Fitting a Nanobody to the Loops of a Cystatin

An exposed tryptophan, small hydrophobic side chains and a lysine lie close together at this site on a cystatin domain-containing protein from the IRL clade. A binder has to cover the nonpolar surfaces while offering the polar groups something in exchange for the water they lose.

Target sequence: MKFQTLILLTLLLIASVSARKLSSPQAGGYSPIEDINDSHVIEIANFAVTQYDKQSGAKLKLNKVIKGESQVVAGTNYHLTLSAGEGSVSKIYEAVVYEKLWLHFRNLTSFEPAQA

Starting nanobody sequence: EVQLVESGGGVVQPGRSLRLSCAASGFTLSDYFMHWVRQAPGKGLEWIGNINDDGDTNYNPSLKSLVTISRDDSTNTLYLQMNSLRAEDTAIYYCAREDEDRFAMDFDYWGKGTLVTVSS

Predicted structure:
């Protein structure tokens, strides 16, 4: 088999796999959370703040969730804009949490000060 | 070939109940975690719940009292029972199969969906 034929077959296989994932029914991305005060959304936000405190040594308390988006995968990704602070000082943060409810699993993917 | 076909959708009045079916072919339902997901017009996907391979069920906390998922292994069919339907339950309802790789974050097969319209 010629060398260029092997490379072309390899590239075709890679492109096929990439195209399938891009056309996945899950490819719709994040959607706005309609009820930001939903008790589960608040629970995810508190998880994010608590995990950040454990990882960073901070002593933040959740004030409120300002807005959020969720993405259905095999699980749920939550992207929350939230207010949290210590005492009278509060800041806005962006938090990402992955949850797989049927495995009782949550992971804080990122937690950063909001930039805009 | 793996296929998932939802059925049982239609127009229903508020307050009524409806049972959706998902017929599976090309694989055995009880070997996989199976899910129901819906999409309201102009909205994103919403996870409803699942049934694990051992029959254990888990639900979106916002929907927990309104839905029940079950499976009939003899007919290889997944069910979604919905009660006390409201206008906001109007959506396309999909069944989906979870990838066997428990670290994957993808559903590997989806049905075509069945439309439920809750209207007076």
């Amino acid at each position: 088999m010629k060398f260029q034929t092997l490379i072309l077959l390899t590239l075709l296989l890679i492109a096929s796999v990439s195209a399938r994932k891009l056309s996945s029914p899950q490819a719709g991305g994040y959607s706005p959370i309609e009820d930001i005060n939903d008790s589960h959304v608040i629970e995810i936000a508190n998880f994010a703040v608590t995990q950040y405190d454990k990882q960073s040594g901070a002593k933040l308390k959740l004030n409120k969730v300002i807005k959020g988006e969720s993405q259905v995968v095999a699980g749920t990704n939550y992207h929350l804009t939230l207010s949290a602070g210590e005492g009278s000082v509060s800041k806005i943060y962006e938090a990402v949490v992955y949850e797989k409810l049927w495995l009782h699993f949550r992971n804080l993917t990122s937690f950063e000060p909001a930039q805009a | 070939e793996v296929q998932l076909v939802e059925s049982g959708g239609g127009v229903v009045q508020p307050g009524r109940s409806l049972r959706l079916s998902c017929a599976a072919s090309g694989f055995t339902l009880s070997d996989y975690f199976m899910h129901w997901v819906r999409q309201a017009p102009g909205k994103g996907l919403e996870w409803i719940g699942n049934i694990n391979d051992d029959g254990d069920t888990n639900y979106n906390p916002s929907l927990k009292s309104l839905v029940t998922i079950s499976r009939d292994d003899s007919t290889n069919t997944l069910y979604l029972q919905m009660n006390s339907l409201r206008a906001e339950d109007t959506a396309i309802y999909y069944c989906a199969r979870e990838d066997e790789d428990r670290f994957a974050m993808d559903f590997d097969y989806w049905g075509k969906g069945t439309l439920v319209t809750v209207s007076s």

All structures and effects here are computed rather than measured, each outcome resting on a model's assessment of the predicted interface. Numbering is sequential along each chain and follows no antibody convention.

In the starting complex, the binder's Phe33, His35, Trp47, Asn50, Asn58 and Glu98 surround the target's Trp102. The binder's third hypervariable loop, CDR3, also meets the target's Val73, Ala74, Tyr98 and Lys100, and framework residues extend the interface. Each variant is made from the best design so far and compared with it.

Variant 1. N58D, in CDR2, gives a predicted loss. The binder's Asn58 rests against the target's Trp102, whereas the aspartate variant cannot be placed with confidence. The two side chains are similar in shape, so the likely cost is a negative charge beside the indole ring. Asn58 stays.

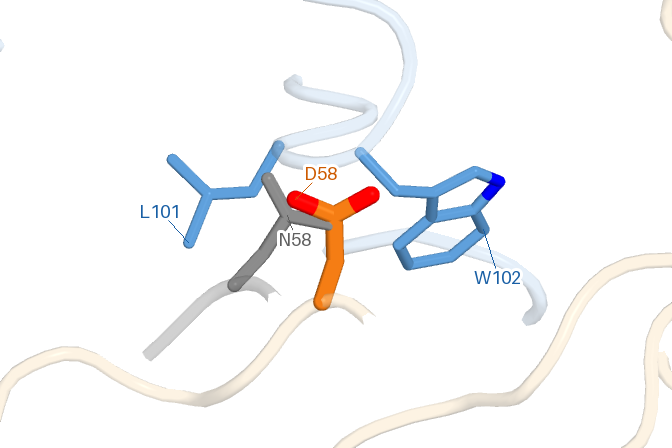
N58D beside the target's Leu101 and Trp102, with the old side chain in gray, the new one in orange and target residues in blue. Here and below, any dashes link polar atoms that lie close in one sampled model; a bond that most other predictions lack is treated as absent in the text.

Variant 2. With N50R, also in CDR2, the modelled interaction gets much weaker. Asn50 lies against the target's Trp102, and arginine leaves no reliable binding geometry. A long, charged side chain probably cannot fit where the compact amide does, and the substitution is dropped.

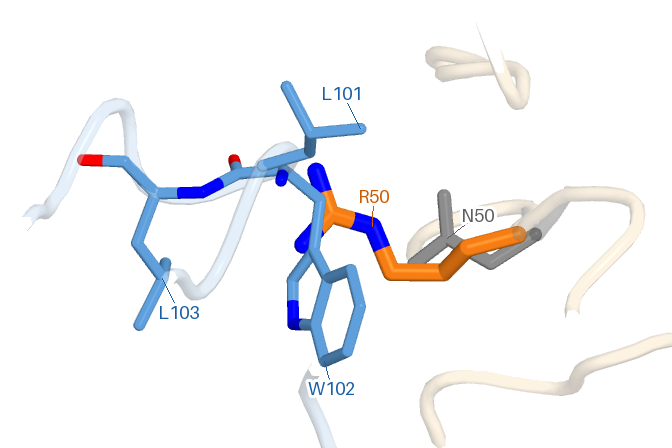
N50R laid onto the earlier design's pose, with the target's Leu101, Trp102 and Leu103.

Variant 3. M105R, in CDR3, makes a better predicted binder. Met105 contacts the target's Val73 and Tyr98 and forms a backbone-to-backbone hydrogen bond with its Ala74. Arginine keeps that bond and the Tyr98 contact but gives up Val73. Its flexible stem may stand in for methionine while its charged tip suits the tyrosine ring or nearby water. Arg105 is carried forward.

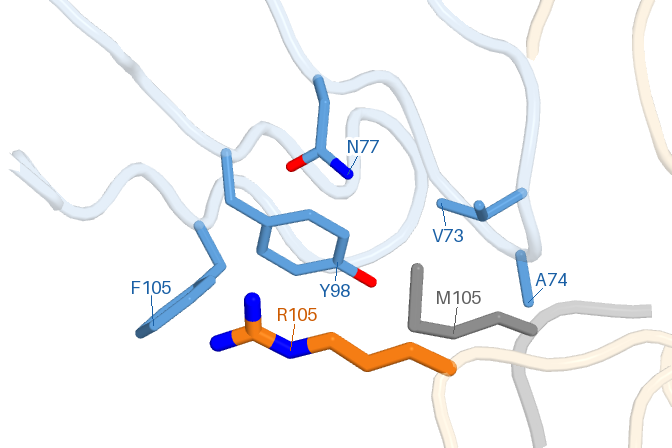
M105R among the target's Val73, Ala74, Asn77, Tyr98 and Phe105.

Variant 4. The modelled interface deteriorates sharply with D106G. Asp106 in CDR3 only grazes the target's Ala74, yet with glycine the model finds no dependable pose. So small a contact does not explain the loss; glycine may loosen the loop that positions the binder's Arg105 and Phe107. Asp106 is retained.

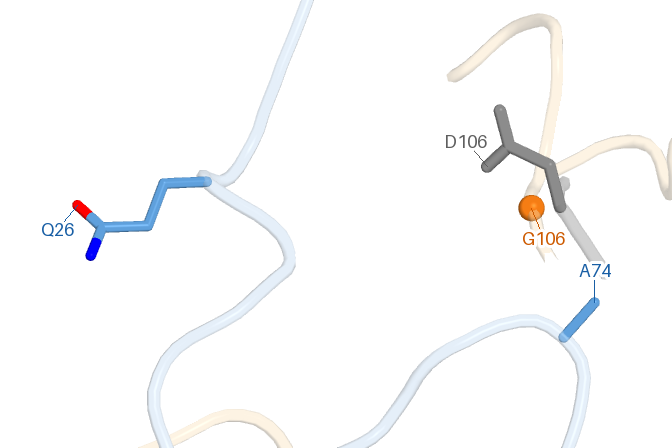
D106G near the target's Gln26 and Ala74.

Variant 5. H35T, in CDR1, brings a large predicted loss. His35 presses against the target's Trp102, and with threonine the binder's placement becomes uncertain. The short, branched side chain probably cannot reproduce the reach and flat face of the imidazole, so histidine stays.

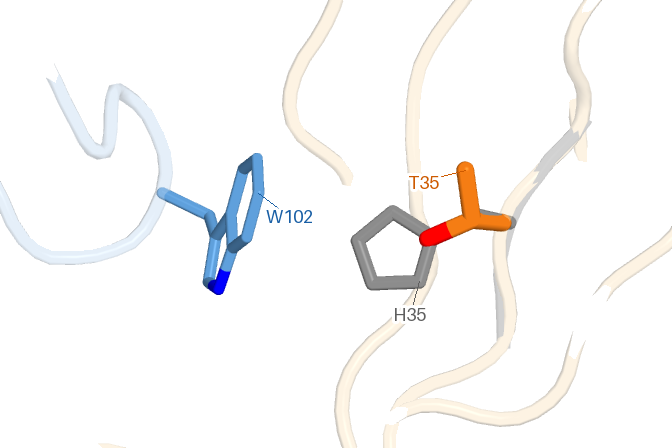
H35T superimposed on the earlier design's pose beside the target's Trp102.

Variant 6. E98L is far less likely to bind, by the model. Glu98 in CDR3 forms a salt bridge with the target's Lys100, and both touches and hydrogen-bonds to its Trp102. Leucine can make neither polar bond, and no convincing complex emerges. Nonpolar bulk appears to be a poor replacement for a carboxylate with two partners, and Glu98 is kept.

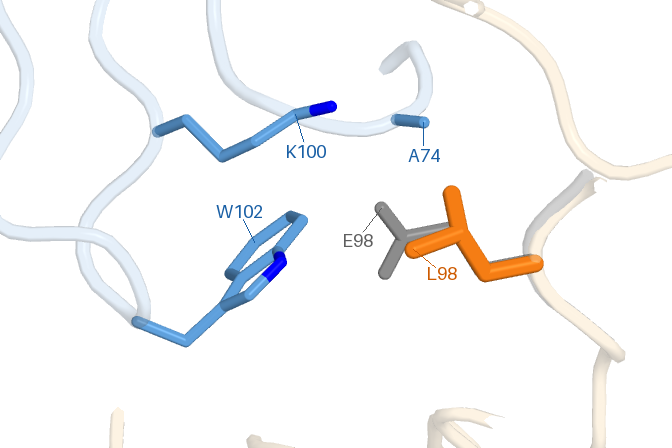
E98L laid onto the earlier design's pose, with the target's Ala74, Lys100 and Trp102.

Variant 7. Y109F leaves predicted binding about the same. Tyr109 in CDR3 only brushes the target's Lys21, and phenylalanine makes no consistent contact. The pose shifts, and the binder's Trp110 loses contact with the target's Ser24. The tyrosine hydroxyl seems to matter little, but without a gain the substitution is not adopted.

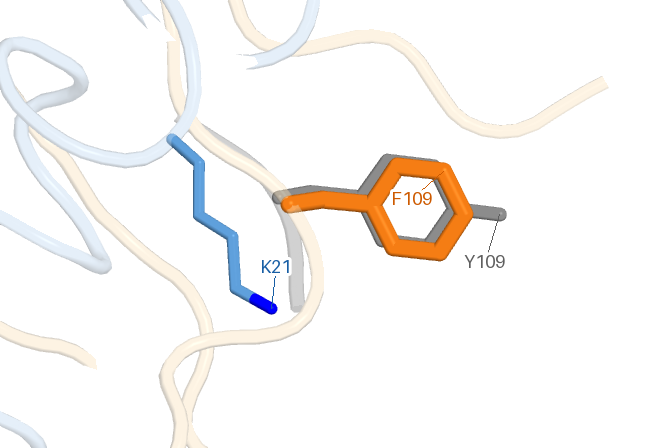
Y109F near the target's Lys21.

Variant 8. D108Q yields a poorer predicted binder. Asp108 in CDR3 has a marginal contact with the target's Lys21, while glutamine has no lasting partner on the target. Removing the charge might reduce a longer-range attraction or unsettle the loop, but the contacts do not establish a cause. Asp108 remains.

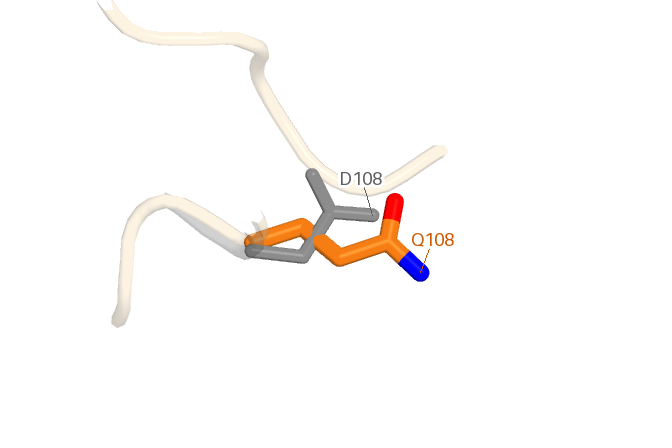
D108Q with the old binder laid onto the new pose and no target residue close enough to draw.

Variant 9. The modelled interaction weakens with N58L. Asn58 touches the target's Trp102, and leucine reaches both Trp102 and Leu101. The binder's Ala104 also gains a backbone hydrogen bond to the target's Lys100. These additions do not explain the loss, and they show that more contacts need not mean a better fit. Leucine is set aside.

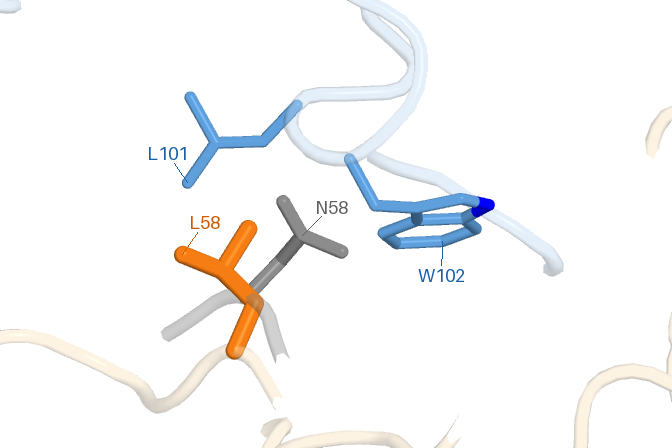
N58L beside the target's Leu101 and Trp102.

Variant 10. Y109D produces no appreciable predicted change. The faint contact between the binder's Tyr109 and the target's Lys21 disappears, and aspartate finds no steady replacement. Since both a nonpolar ring and a small acid are tolerated, this position probably contributes little to the interface. Tyrosine stays.

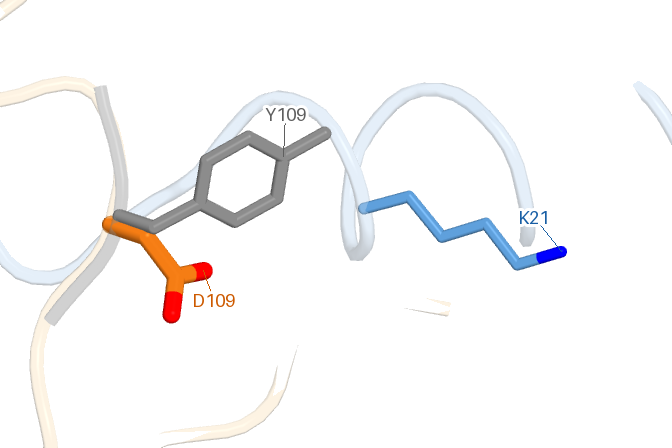
Y109D near the target's Lys21.

Variant 11. A predicted loss follows D106N. Aspartate and asparagine both just reach the target's Ala74, so the contacts offer no explanation. Asparagine costs less than glycine, which suggests that side-chain shape and negative charge each help to organize CDR3. The best design so far keeps Asp106.

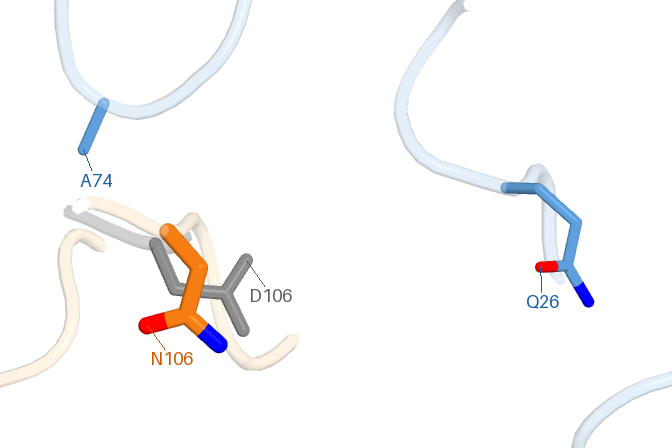
D106N with the target's Gln26 and Ala74.

Variant 12. R105F makes a much poorer predicted binder. Arg105 lies against the target's Tyr98 and bonds through its backbone to the target's Ala74; with phenylalanine, the model cannot settle on a pose. Methionine and arginine are both flexible, so a rigid ring close to the backbone may obstruct this arrangement. Arginine is retained.

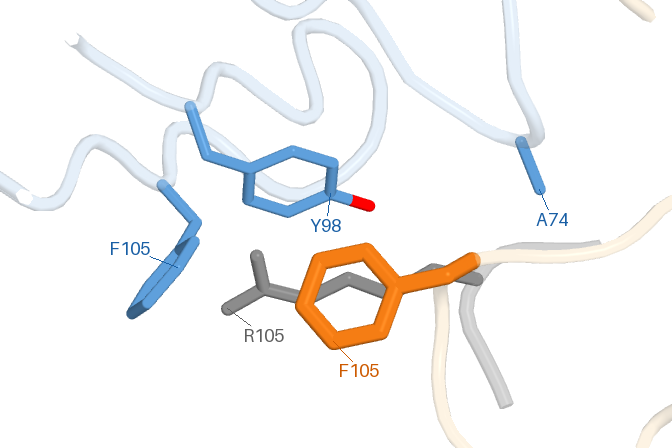
R105F laid onto the earlier design's pose, with the target's Ala74, Tyr98 and Phe105.

Variant 13. With N58Y, the modelled interface improves. Tyrosine contacts the target's Trp102, as asparagine does, so the partner is unchanged. A broad aromatic ring with a polar tip may complement the indole better than a small amide, a charged aspartate or a branched leucine. Tyr58 joins Arg105 in the best design so far.

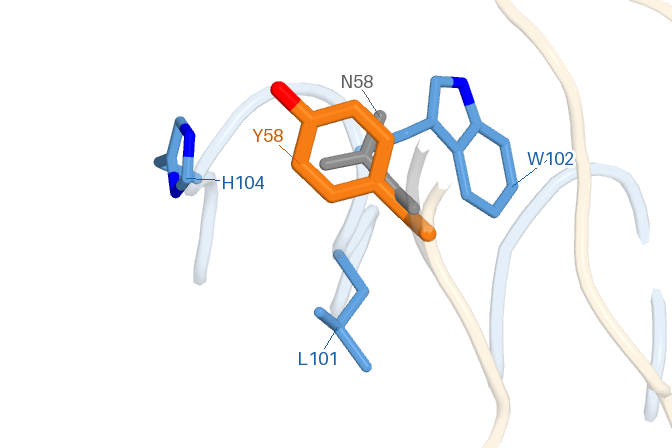
N58Y beside the target's Leu101, Trp102 and His104.

Variant 14. F33D, in CDR1, causes a large predicted loss. In the best design so far, Phe33 covers the target's Trp102 and Leu103, whereas the aspartate variant has no trustworthy pose. Replacing a large nonpolar face with a short acid probably forfeits packing and puts charge against hydrophobic neighbours. Phe33 stays.

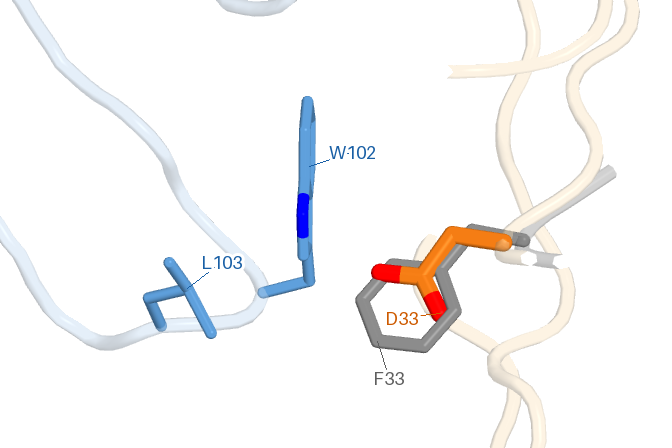
F33D beside the target's Trp102 and Leu103.

Variant 15. By the model, H35M is much less likely to bind. His35 contacts the target's Trp102, and methionine leaves the binding geometry unresolved. Since threonine also fares badly, neither a small polar group nor a longer nonpolar one seems to replace the flat, polar ring. Histidine is kept.

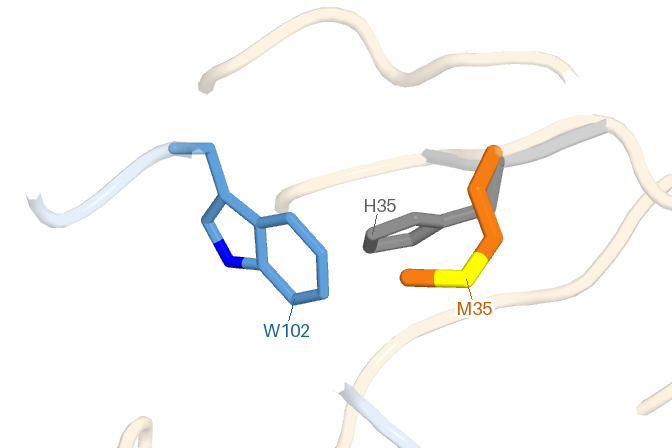
H35M superimposed on the earlier design's pose beside the target's Trp102.

Variant 16. F33L greatly weakens the modelled interaction. Leucine keeps phenylalanine's contact with the target's Trp102 but loses the one with Leu103. The pose shifts, and the binder's Glu98 no longer touches or hydrogen-bonds to Trp102. Hydrophobicity alone seems insufficient: the phenyl ring may help hold the indole where Glu98 can reach it. Phe33 remains.

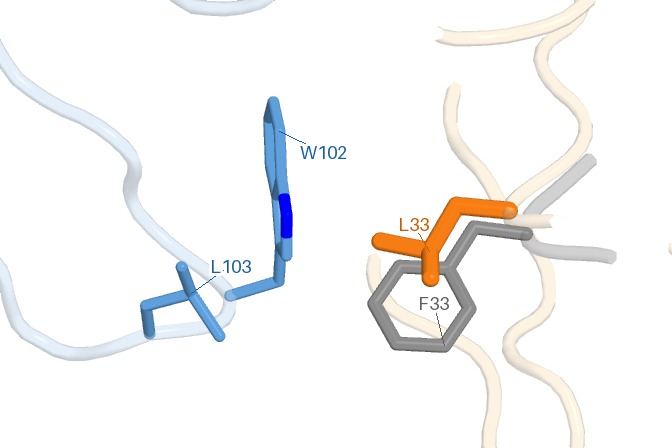
F33L with the target's Trp102 and Leu103.

Variant 17. Y59G, in CDR2, gives a predicted gain. Tyrosine and glycine alike only skim the target's Leu101, so direct contacts do not account for it. Removing the ring or freeing the backbone might let the binder's neighbouring Tyr58 settle more favorably. Gly59 is carried forward.

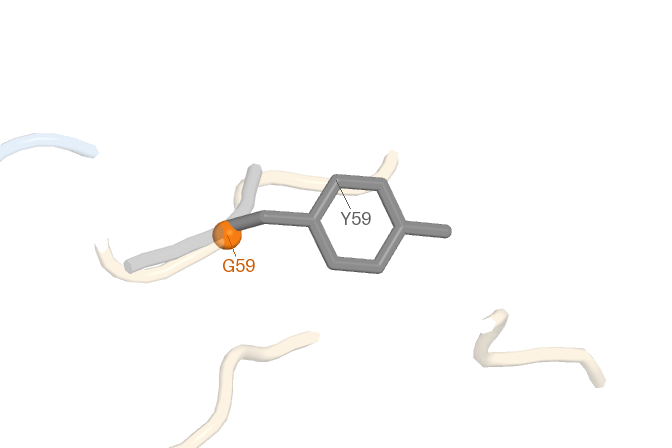
Y59G, with no target residue close enough to draw.

Variant 18. N50W is a far poorer predicted binder. Asn50 sits against the target's Trp102, and tryptophan in its place gives no well-defined complex. Together with the arginine result, this suggests too little room for a large side chain, whether charged or aromatic. Asn50 stays.

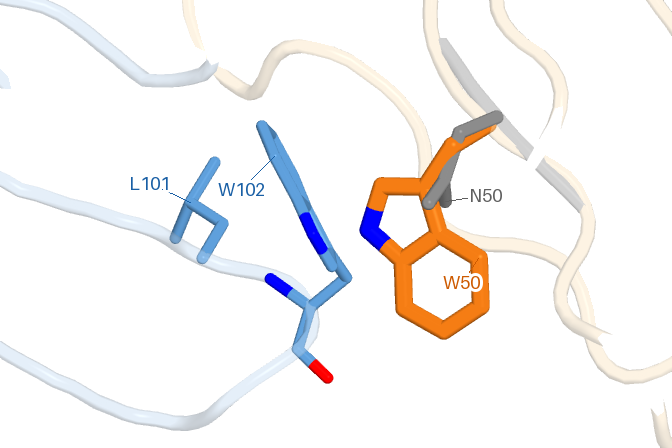
N50W laid onto the earlier design's pose, with the target's Leu101, Trp102 and Leu103.

Variant 19. With N52F, in CDR2, the modelled interface deteriorates severely. Asn52 hardly reaches the target's Trp102, while phenylalanine packs against it. The pose shifts, and the binder's Tyr58 gains contact with the target's Leu101, but the binder's Phe33, Trp47 and Pro61 part from the target's Leu103, Val72 and His40, respectively. The added ring appears to lever the binder away from its wider footing, and Asn52 is retained.

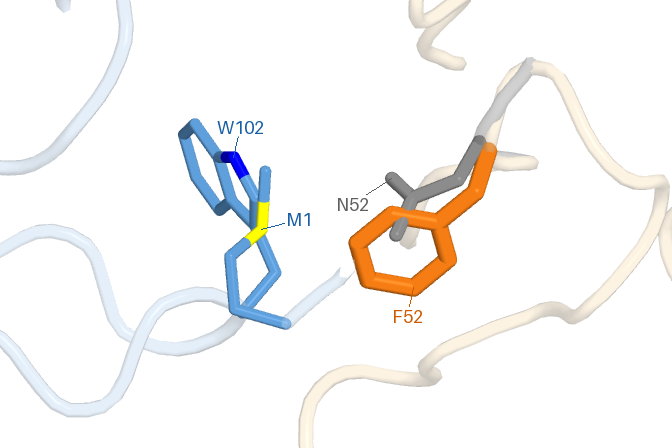
N52F with the old binder laid onto the new pose, showing the target's Met1 and Trp102.

The best design overall is variant 17, which carries N58Y+Y59G+M105R. It is a far better predicted binder than the starting nanobody, and its interface is modelled with confidence.

Final sequence: EVQLVESGGGVVQPGRSLRLSCAASGFTLSDYFMHWVRQAPGKGLEWIGNINDDGDTYGNPSLKSLVTISRDDSTNTLYLQMNSLRAEDTAIYYCAREDEDRFARDFDYWGKGTLVTVSS

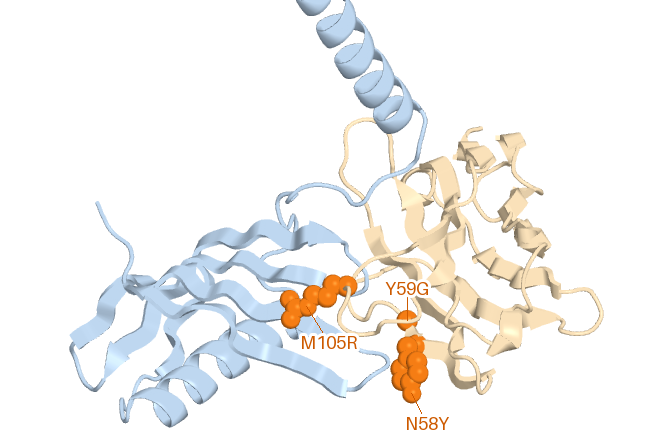
The whole final complex, with the target in pale blue, the binder in pale orange and the side chains that differ from the start as orange spheres.

The predictions favor, above all, a closely fitted pocket for the target's Trp102. On the binder, this means aromatic rings at Phe33 and Tyr58, histidine at position 35, a compact Asn50, and a carboxylate at Glu98 that serves both the indole and the target's Lys100. Beside the pocket, glycine is preferred to tyrosine at binder position 59.

In CDR3, the model favors a flexible arginine at position 105, lying against the target's Tyr98 and bonded through its backbone to the target's Ala74. It also prefers aspartates at binder positions 106 and 108 despite their scant contacts, while position 109 tolerates both replacements tried.

Other predicted contacts are untested by substitution. The binder's Leu45, Trp47 and Phe107 cover the target's hydrophobic stretch from Val72 to Ala74, and its Tyr94 and Trp110 meet the target's Pro25. The binder's Lys43 and Ser62 pair with the target's Glu34 and Asp38.

The predictions argue against bulky side chains at binder positions 50 and 52, acids or leucine at 33 and 58, a phenyl ring at 105, and the loss of His35 or Glu98. They favor side chains whose shape and polarity preserve the whole interface over those that merely add a local contact.